Designing a minibinder against dodecin

The target was dodecin from Nitrososphaeria, with this sequence: MVYKYIEIVGTSPTGINEAVNNAFKEASKTVKNIQWGEMGRVTFRLDENQQVEYQVEVRIGFKIERAD

The starting minibinder had this sequence of 93 residues: SNNERLMGIADKLLALLGKYQKKLKNELLASPFKDYDKIFDKILEEAKKELYALAKKMKDPAAIHFARSFVRFFRENKKEFLDFMKKLKKAKQ

A model of the two together, with the target as the first chain:
Amino acid sequence: MVYKYIEIVGTSPTGINEAVNNAFKEASKTVKNIQWGEMGRVTFRLDENQQVEYQVEVRIGFKIERAD
Amino acid sequence: SNNERLMGIADKLLALLGKYQKKLKNELLASPFKDYDKIFDKILEEAKKELYALAKKMKDPAAIHFARSFVRFFRENKKEFLDFMKKLKKAKQ
Repeated sequence: MVYKYIEIVGTSPTGINEAVNNAFKEASKTVKNIQWGEMGRVTFRLDENQQVEYQVEVRIGFKIERAD
Repeated sequence: SNNERLMGIADKLLALLGKYQKKLKNELLASPFKDYDKIFDKILEEAKKELYALAKKMKDPAAIHFARSFVRFFRENKKEFLDFMKKLKKAKQ
């Protein structure tokens, strides 16, 4: 059995949890058969209007499936 | 589908994480910097207990893995988070 990883940076103006959820939603569009996810580094940004942006690296593991 | 199953698990655990993130943010903004370490550690311990309890109820190895990853994430990113919260509080003064 072989697994692959993808890394997606999820972002949100409101929270780390929302940033992670956004990454899972996007991964769900890209790959099938997701098996786990891991949160990695977080980065905090302030934009020109002093608004916060949370940026979270998410590593998502999935099984390789043959297309049928 | 399997993706729907994993997203369902993630949604529940992330909602709980969001609750504690909000509690942590509010307590830090209302507290002097000297208290930040102990506030962070206290709230992380509370969050860990609830995350592990919730993950255990799901009876899915992926849920336990997510919960451990979330706790590790906050522990490993503690300094960066507290440094940012200090900047944020200073900007409000």

Every structure and binding outcome here was computed by a model, and none was measured in an experiment.

We begin with the starting binder as our reference, the best design so far. The first replacement was L14S, in helix 1, where leucine lay against the target's N17, V20 and N21. Predicted affinity held steady, and the reference stayed. Serine still touched N17 and formed a hydrogen bond with N21, so a polar contact may have made up for the lost nonpolar one.

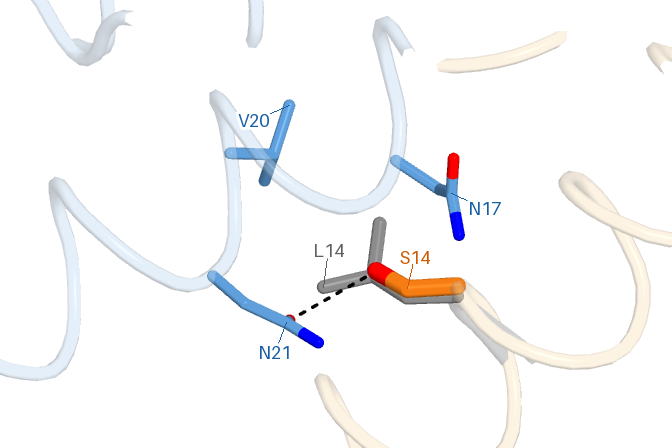
L14S is shown with the old side chain in gray, the new one in orange, and target residues N17, V20 and N21 in blue. Throughout, dashed lines are the polar contacts of just the one model drawn; the text counts only contacts that most of the models share.

Next came F70I, in helix 3, where phenylalanine rested on the target's M39. Predicted affinity rose sharply, and this design became the reference. Isoleucine kept that contact, while the binder's F66 reached M39 and its L17 reached the target's N17. Perhaps the smaller side chain let its neighbors settle closer.

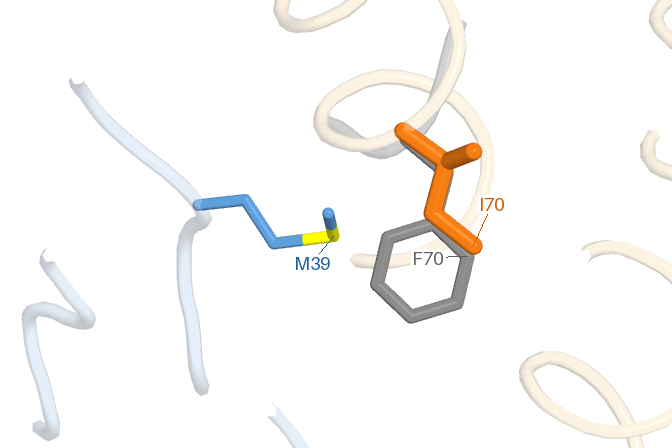
F70I is shown beside the target's M39.

With I70 in place, F66L changed a helix 3 ring that touched the target's F24, G37 and M39. The replacement was predicted to be tolerated, but was not kept. Leucine only grazed G37. New contacts elsewhere, including a salt bridge between the binder's R72 and the target's E38, may have compensated.

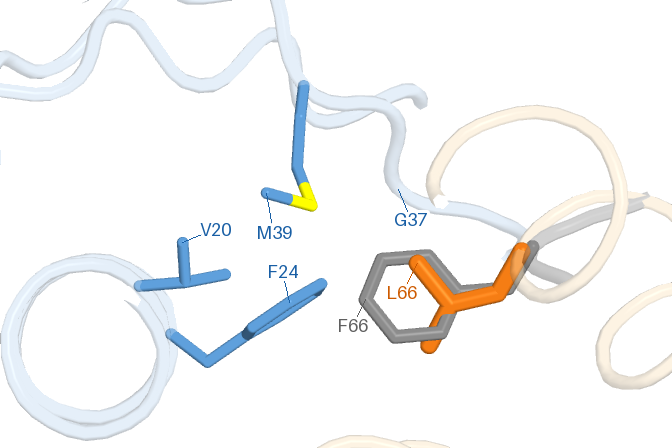
F66L appears with target residues V20, F24, G37 and M39.

Further along helix 3, F73Y added a hydroxyl to a ring nestled among the target's I16, M39, G40, V42 and V56. The modelled interaction got weaker. Tyrosine retained only M39 and V42, probably because this largely nonpolar patch had little to offer a hydroxyl, which is costly to bury without a partner.

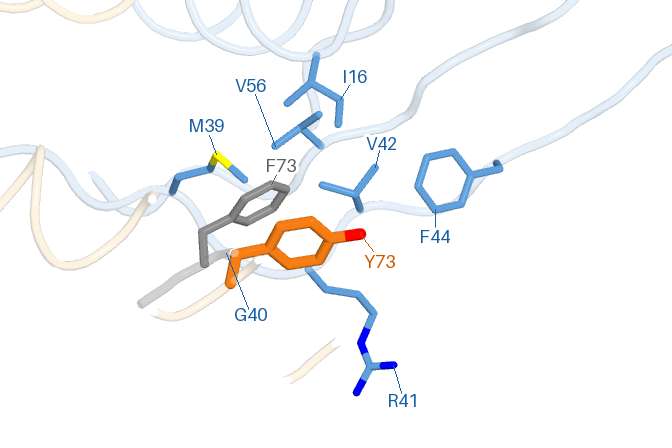
F73Y is shown among target residues including I16, M39, G40, V42 and V56.

Near the start of helix 1, N3S shortened an asparagine that hydrogen-bonded to the target's backbone at V31, N33 and I34. This was predicted to diminish binding. Serine held on to N33 and I34 but lost V31, suggesting that the longer amide was needed to span this loop.

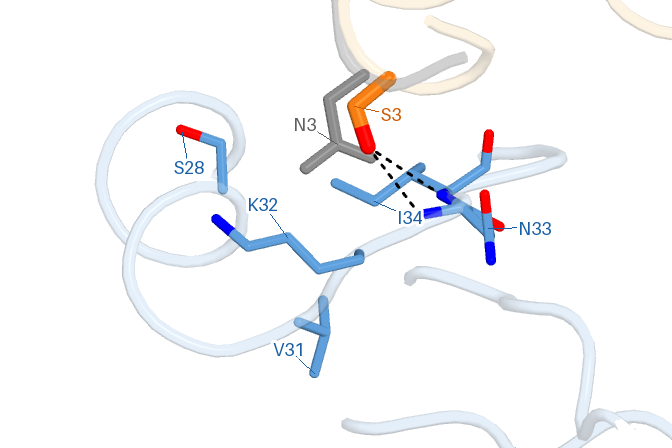
N3S is shown with target residues S28 and V31 through I34.

Then came Q21E, in helix 1. Glutamine lay against the target's G15 and I16 and hydrogen-bonded to the I16 backbone. The replacement was predicted to boost binding, and it joined F70I in the reference. Glutamate kept those contacts and also bonded to the backbone of the target's N17, while the binder's K25 gained hydrogen bonds to the target's T14 and Y54. A carboxylate is a good acceptor for backbone NH groups, which may explain the gain.

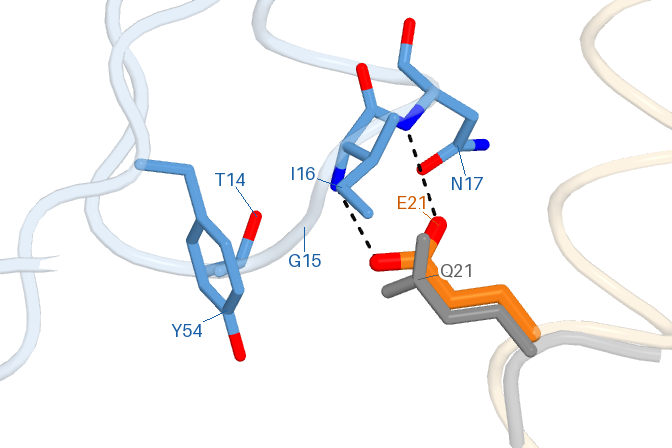
Q21E appears beside target residues T14, G15, I16, N17 and Y54.

K25N replaced that same helix 1 lysine, which bonded to the target's T14 backbone and both bonded to and leaned on its Y54. Predicted binding was about the same, and lysine stayed. Asparagine merely brushed Y54, so the lysine's hydrogen bonds apparently contributed little.

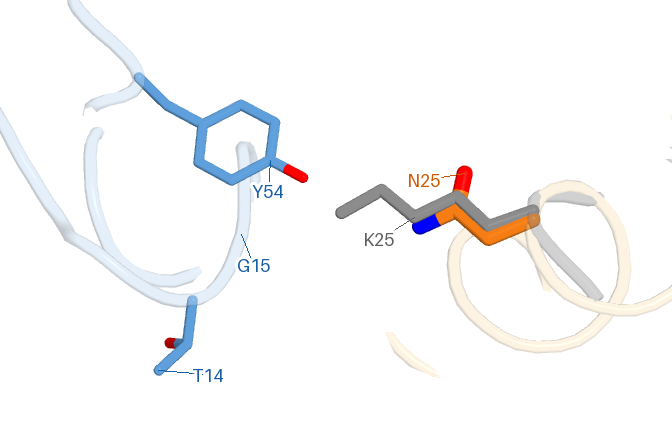
K25N is shown with target residues T14, G15 and Y54.

The next design combined L14R and F66K. Leucine had touched the target's N17, V20 and N21, and phenylalanine its F24, G37 and M39. Predicted affinity fell steeply. Arginine lost V20, and lysine made only a glancing contact with G37. Placing charges against a nonpolar surface was a likely cost, although we cannot divide the blame between the replacements.

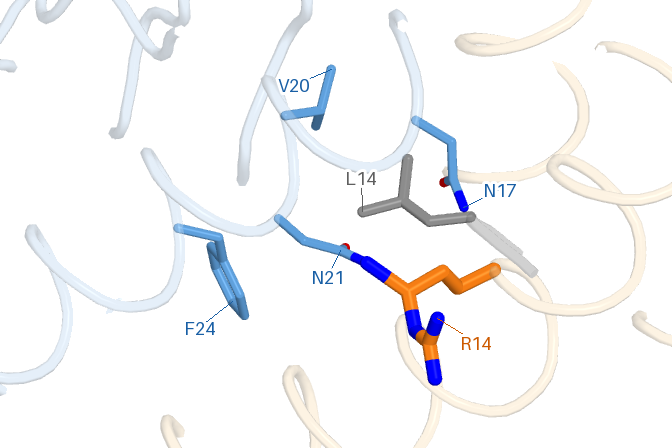
L14R is shown against target residues N17, V20, N21 and F24.

In helix 3, E80I replaced a glutamate that just reached the target's F44. The modelled interaction was essentially unchanged, as was the reference. Isoleucine sat more fully against F44, a reminder that an added hydrophobic contact need not bring a predicted benefit.

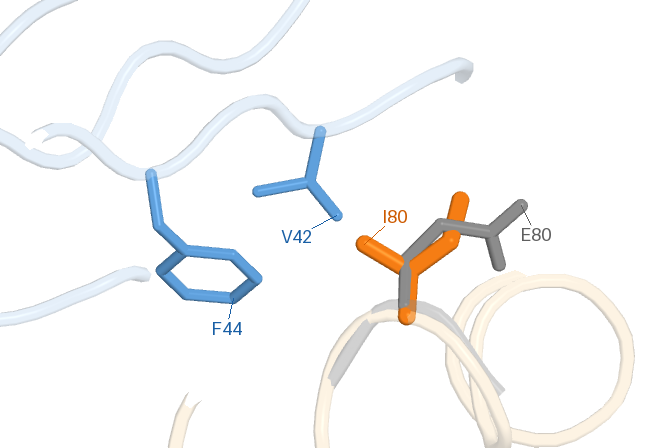
E80I appears with target residues V42 and F44.

S69T added a methyl group to a helix 3 serine that touched the target's E38 and hydrogen-bonded to its M39 backbone. The replacement was predicted to be damaging. Threonine touched both residues but lost the hydrogen bond, possibly because its branch turned the hydroxyl away from the strand.

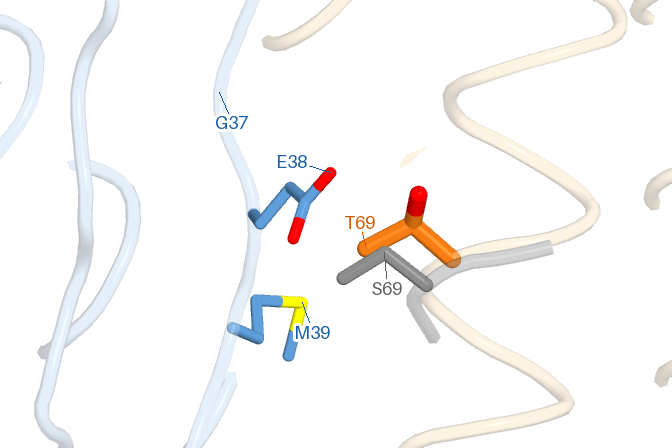
S69T is shown beside target residues G37, E38 and M39.

F66L came up again, now in the reference containing E21, where the ring still met the target's F24, G37 and M39. Predicted affinity hardly moved, and phenylalanine was retained. This time leucine rested on F24, and the salt bridge from the binder's R72 to the target's E38 reappeared. An aromatic ring seemed to be optional here.

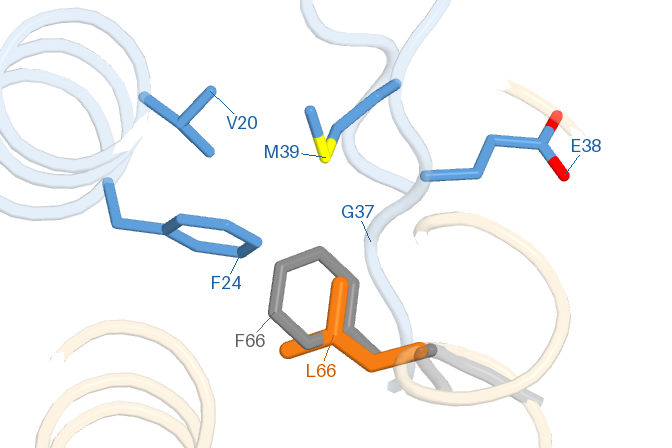
F66L is shown with target residues V20, F24, G37, E38 and M39.

With F81L, helix 3 exchanged a ring lying against the target's I16 and F44 for leucine. This was predicted to be tolerated, without displacing the reference. Leucine met the target's V42 instead, so one nonpolar contact may have stood in for the others.

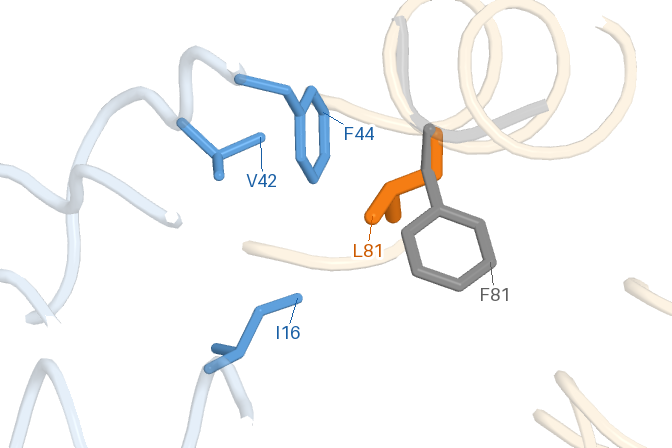
F81L appears among target residues I16, V42 and F44.

Back in helix 1, L17S replaced a leucine that touched the target's N17 and M39. Predicted affinity fell. Serine made no lasting contact with the target, presumably being too short and polar to fill the space leucine had occupied.

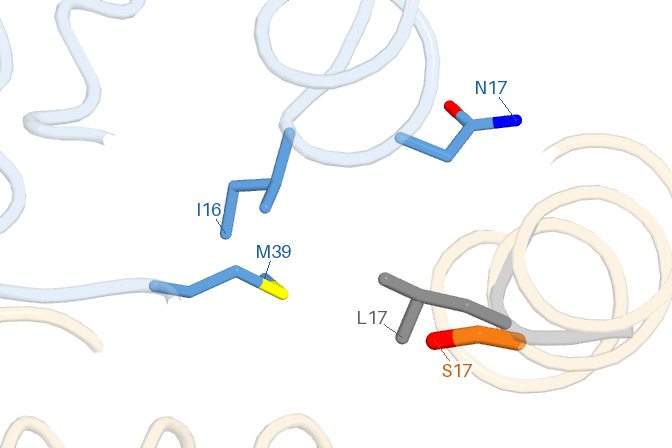
L17S is shown with target residues I16, N17 and M39.

F66P put proline into helix 3, in place of the ring contacting the target's F24, G37 and M39. The modelled interaction got much weaker. Proline had no consistent contact with the target. Since leucine had been tolerated even with little contact, distortion of the helix was a likely contributor, as proline lacks the backbone NH that helical hydrogen bonding requires.

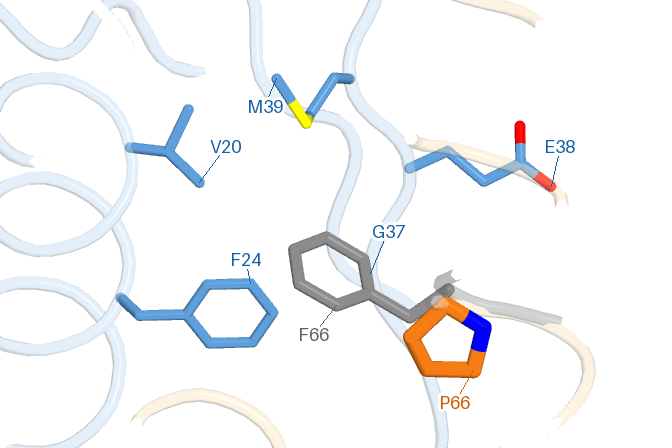
F66P appears with target residues V20, F24, G37, E38 and M39.

L14W brought tryptophan to the helix 1 site facing the target's N17, V20 and N21. It was predicted to diminish binding greatly. Tryptophan left N21 and reached the target's I16 and M39, while the binder's M7 lost the target's F24 and the binder's L17 lost the target's N17. With serine tolerated here earlier, excess bulk displacing the neighbors was a plausible cause.

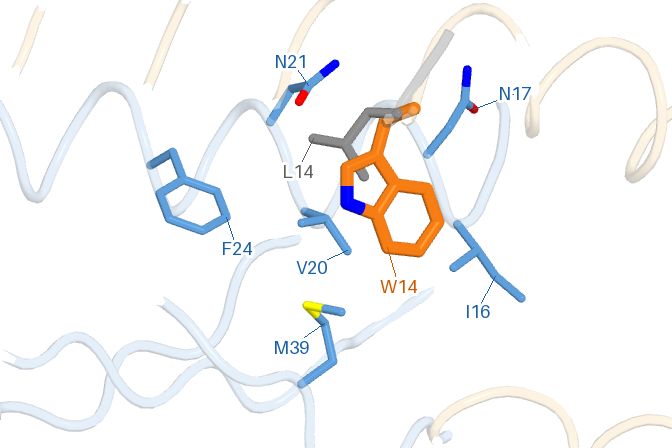
L14W is shown among target residues I16, N17, V20, N21, F24 and M39.

At the end of helix 3, K92L replaced a lysine with no persistent target contact. Predicted binding stayed level, and the replacement was not kept. Leucine only skimmed the target's Q50, probably too far out on the rim to matter.

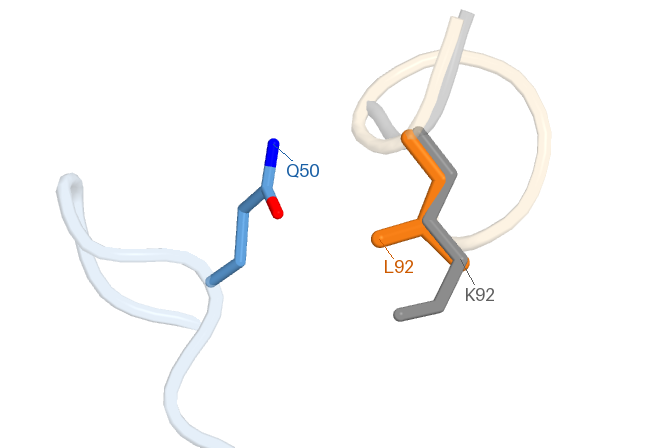
K92L is shown near the target's Q50.

Another design paired N2L, in helix 1, with F73I. Asparagine had touched the target's N33, and phenylalanine its I16, M39, G40, V42 and V56. Together they were predicted to be tolerated, and the reference stood. Leucine stayed on N33, while isoleucine met the target's M39, G40 and R41. Like tyrosine, isoleucine lost I16 and V56, which points toward the hydroxyl as tyrosine's problem, although N2L could have masked a cost here.

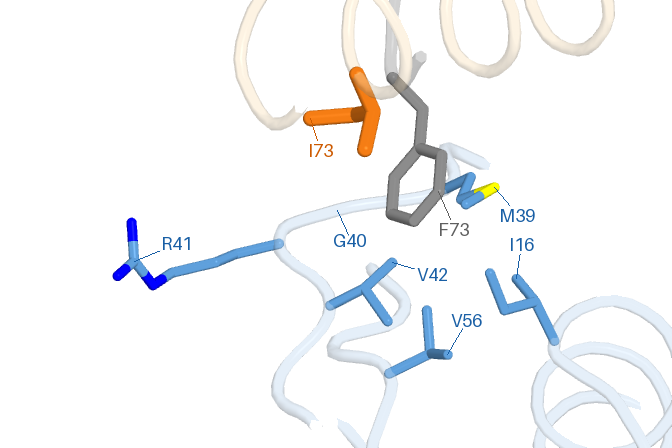
F73I appears with target residues I16, M39, G40, R41, V42 and V56.

N2D and L6F were made together in helix 1, where asparagine touched the target's N33 and leucine its F24, I34 and Q35. The pair was predicted to be advantageous and entered the reference. Aspartate kept N33 and added a hydrogen bond to Q35. Phenylalanine kept F24 and I34 and extended to the target's W36 and G37. The new bond, the broader ring or both may have helped, since neither replacement was tried alone.

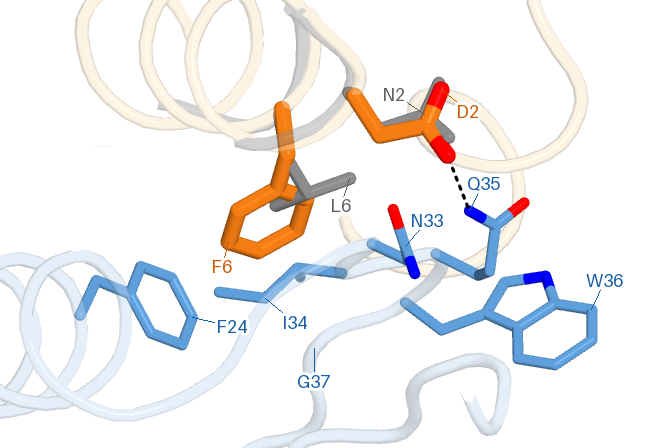
N2D and L6F are shown with target residues F24 and N33 through G37.

That design, carrying N2D, L6F, Q21E and F70I, was the best overall. It was predicted to bind far better than the start, with a confidently modelled interface, and this was its sequence: SDNERFMGIADKLLALLGKYEKKLKNELLASPFKDYDKIFDKILEEAKKELYALAKKMKDPAAIHFARSIVRFFRENKKEFLDFMKKLKKAKQ

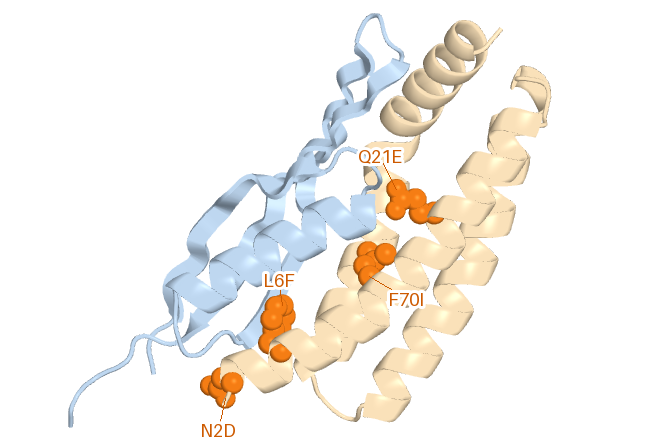
The final complex is shown with the target in pale blue, the binder in pale orange, and side chains that differ from the start as orange spheres.

So what did this target want from a binder? The predictions favored two helices presenting fitted nonpolar side chains, along with polar groups that reached the target's backbone. In helix 1, that meant asparagine at 3 for the target's V31 to I34 loop, glutamate at 21 for the backbone of its I16 and N17, and leucine at 17. Aspartate at 2 and phenylalanine at 6 were favored as a pair, while position 14 suited a modest side chain, either leucine or serine.

In helix 3, the predictions favored serine at 69 and, strongly, isoleucine over phenylalanine at 70, both facing the target's M39. Binder positions 66 and 81 accepted phenylalanine or leucine, and 73 suited a nonpolar side chain. The binder's N77 bonded to the target's backbone and its F74, F84 and L88 extended the nonpolar face, but none of these was varied.

The predictions argued against tryptophan at binder position 14, proline at 66, positive charges at 14 and 66 together, tyrosine at 73, threonine at 69, and serine at 3 or 17. Extra hydrophobic side chains at 80 and 92, on the rim, brought no predicted gain.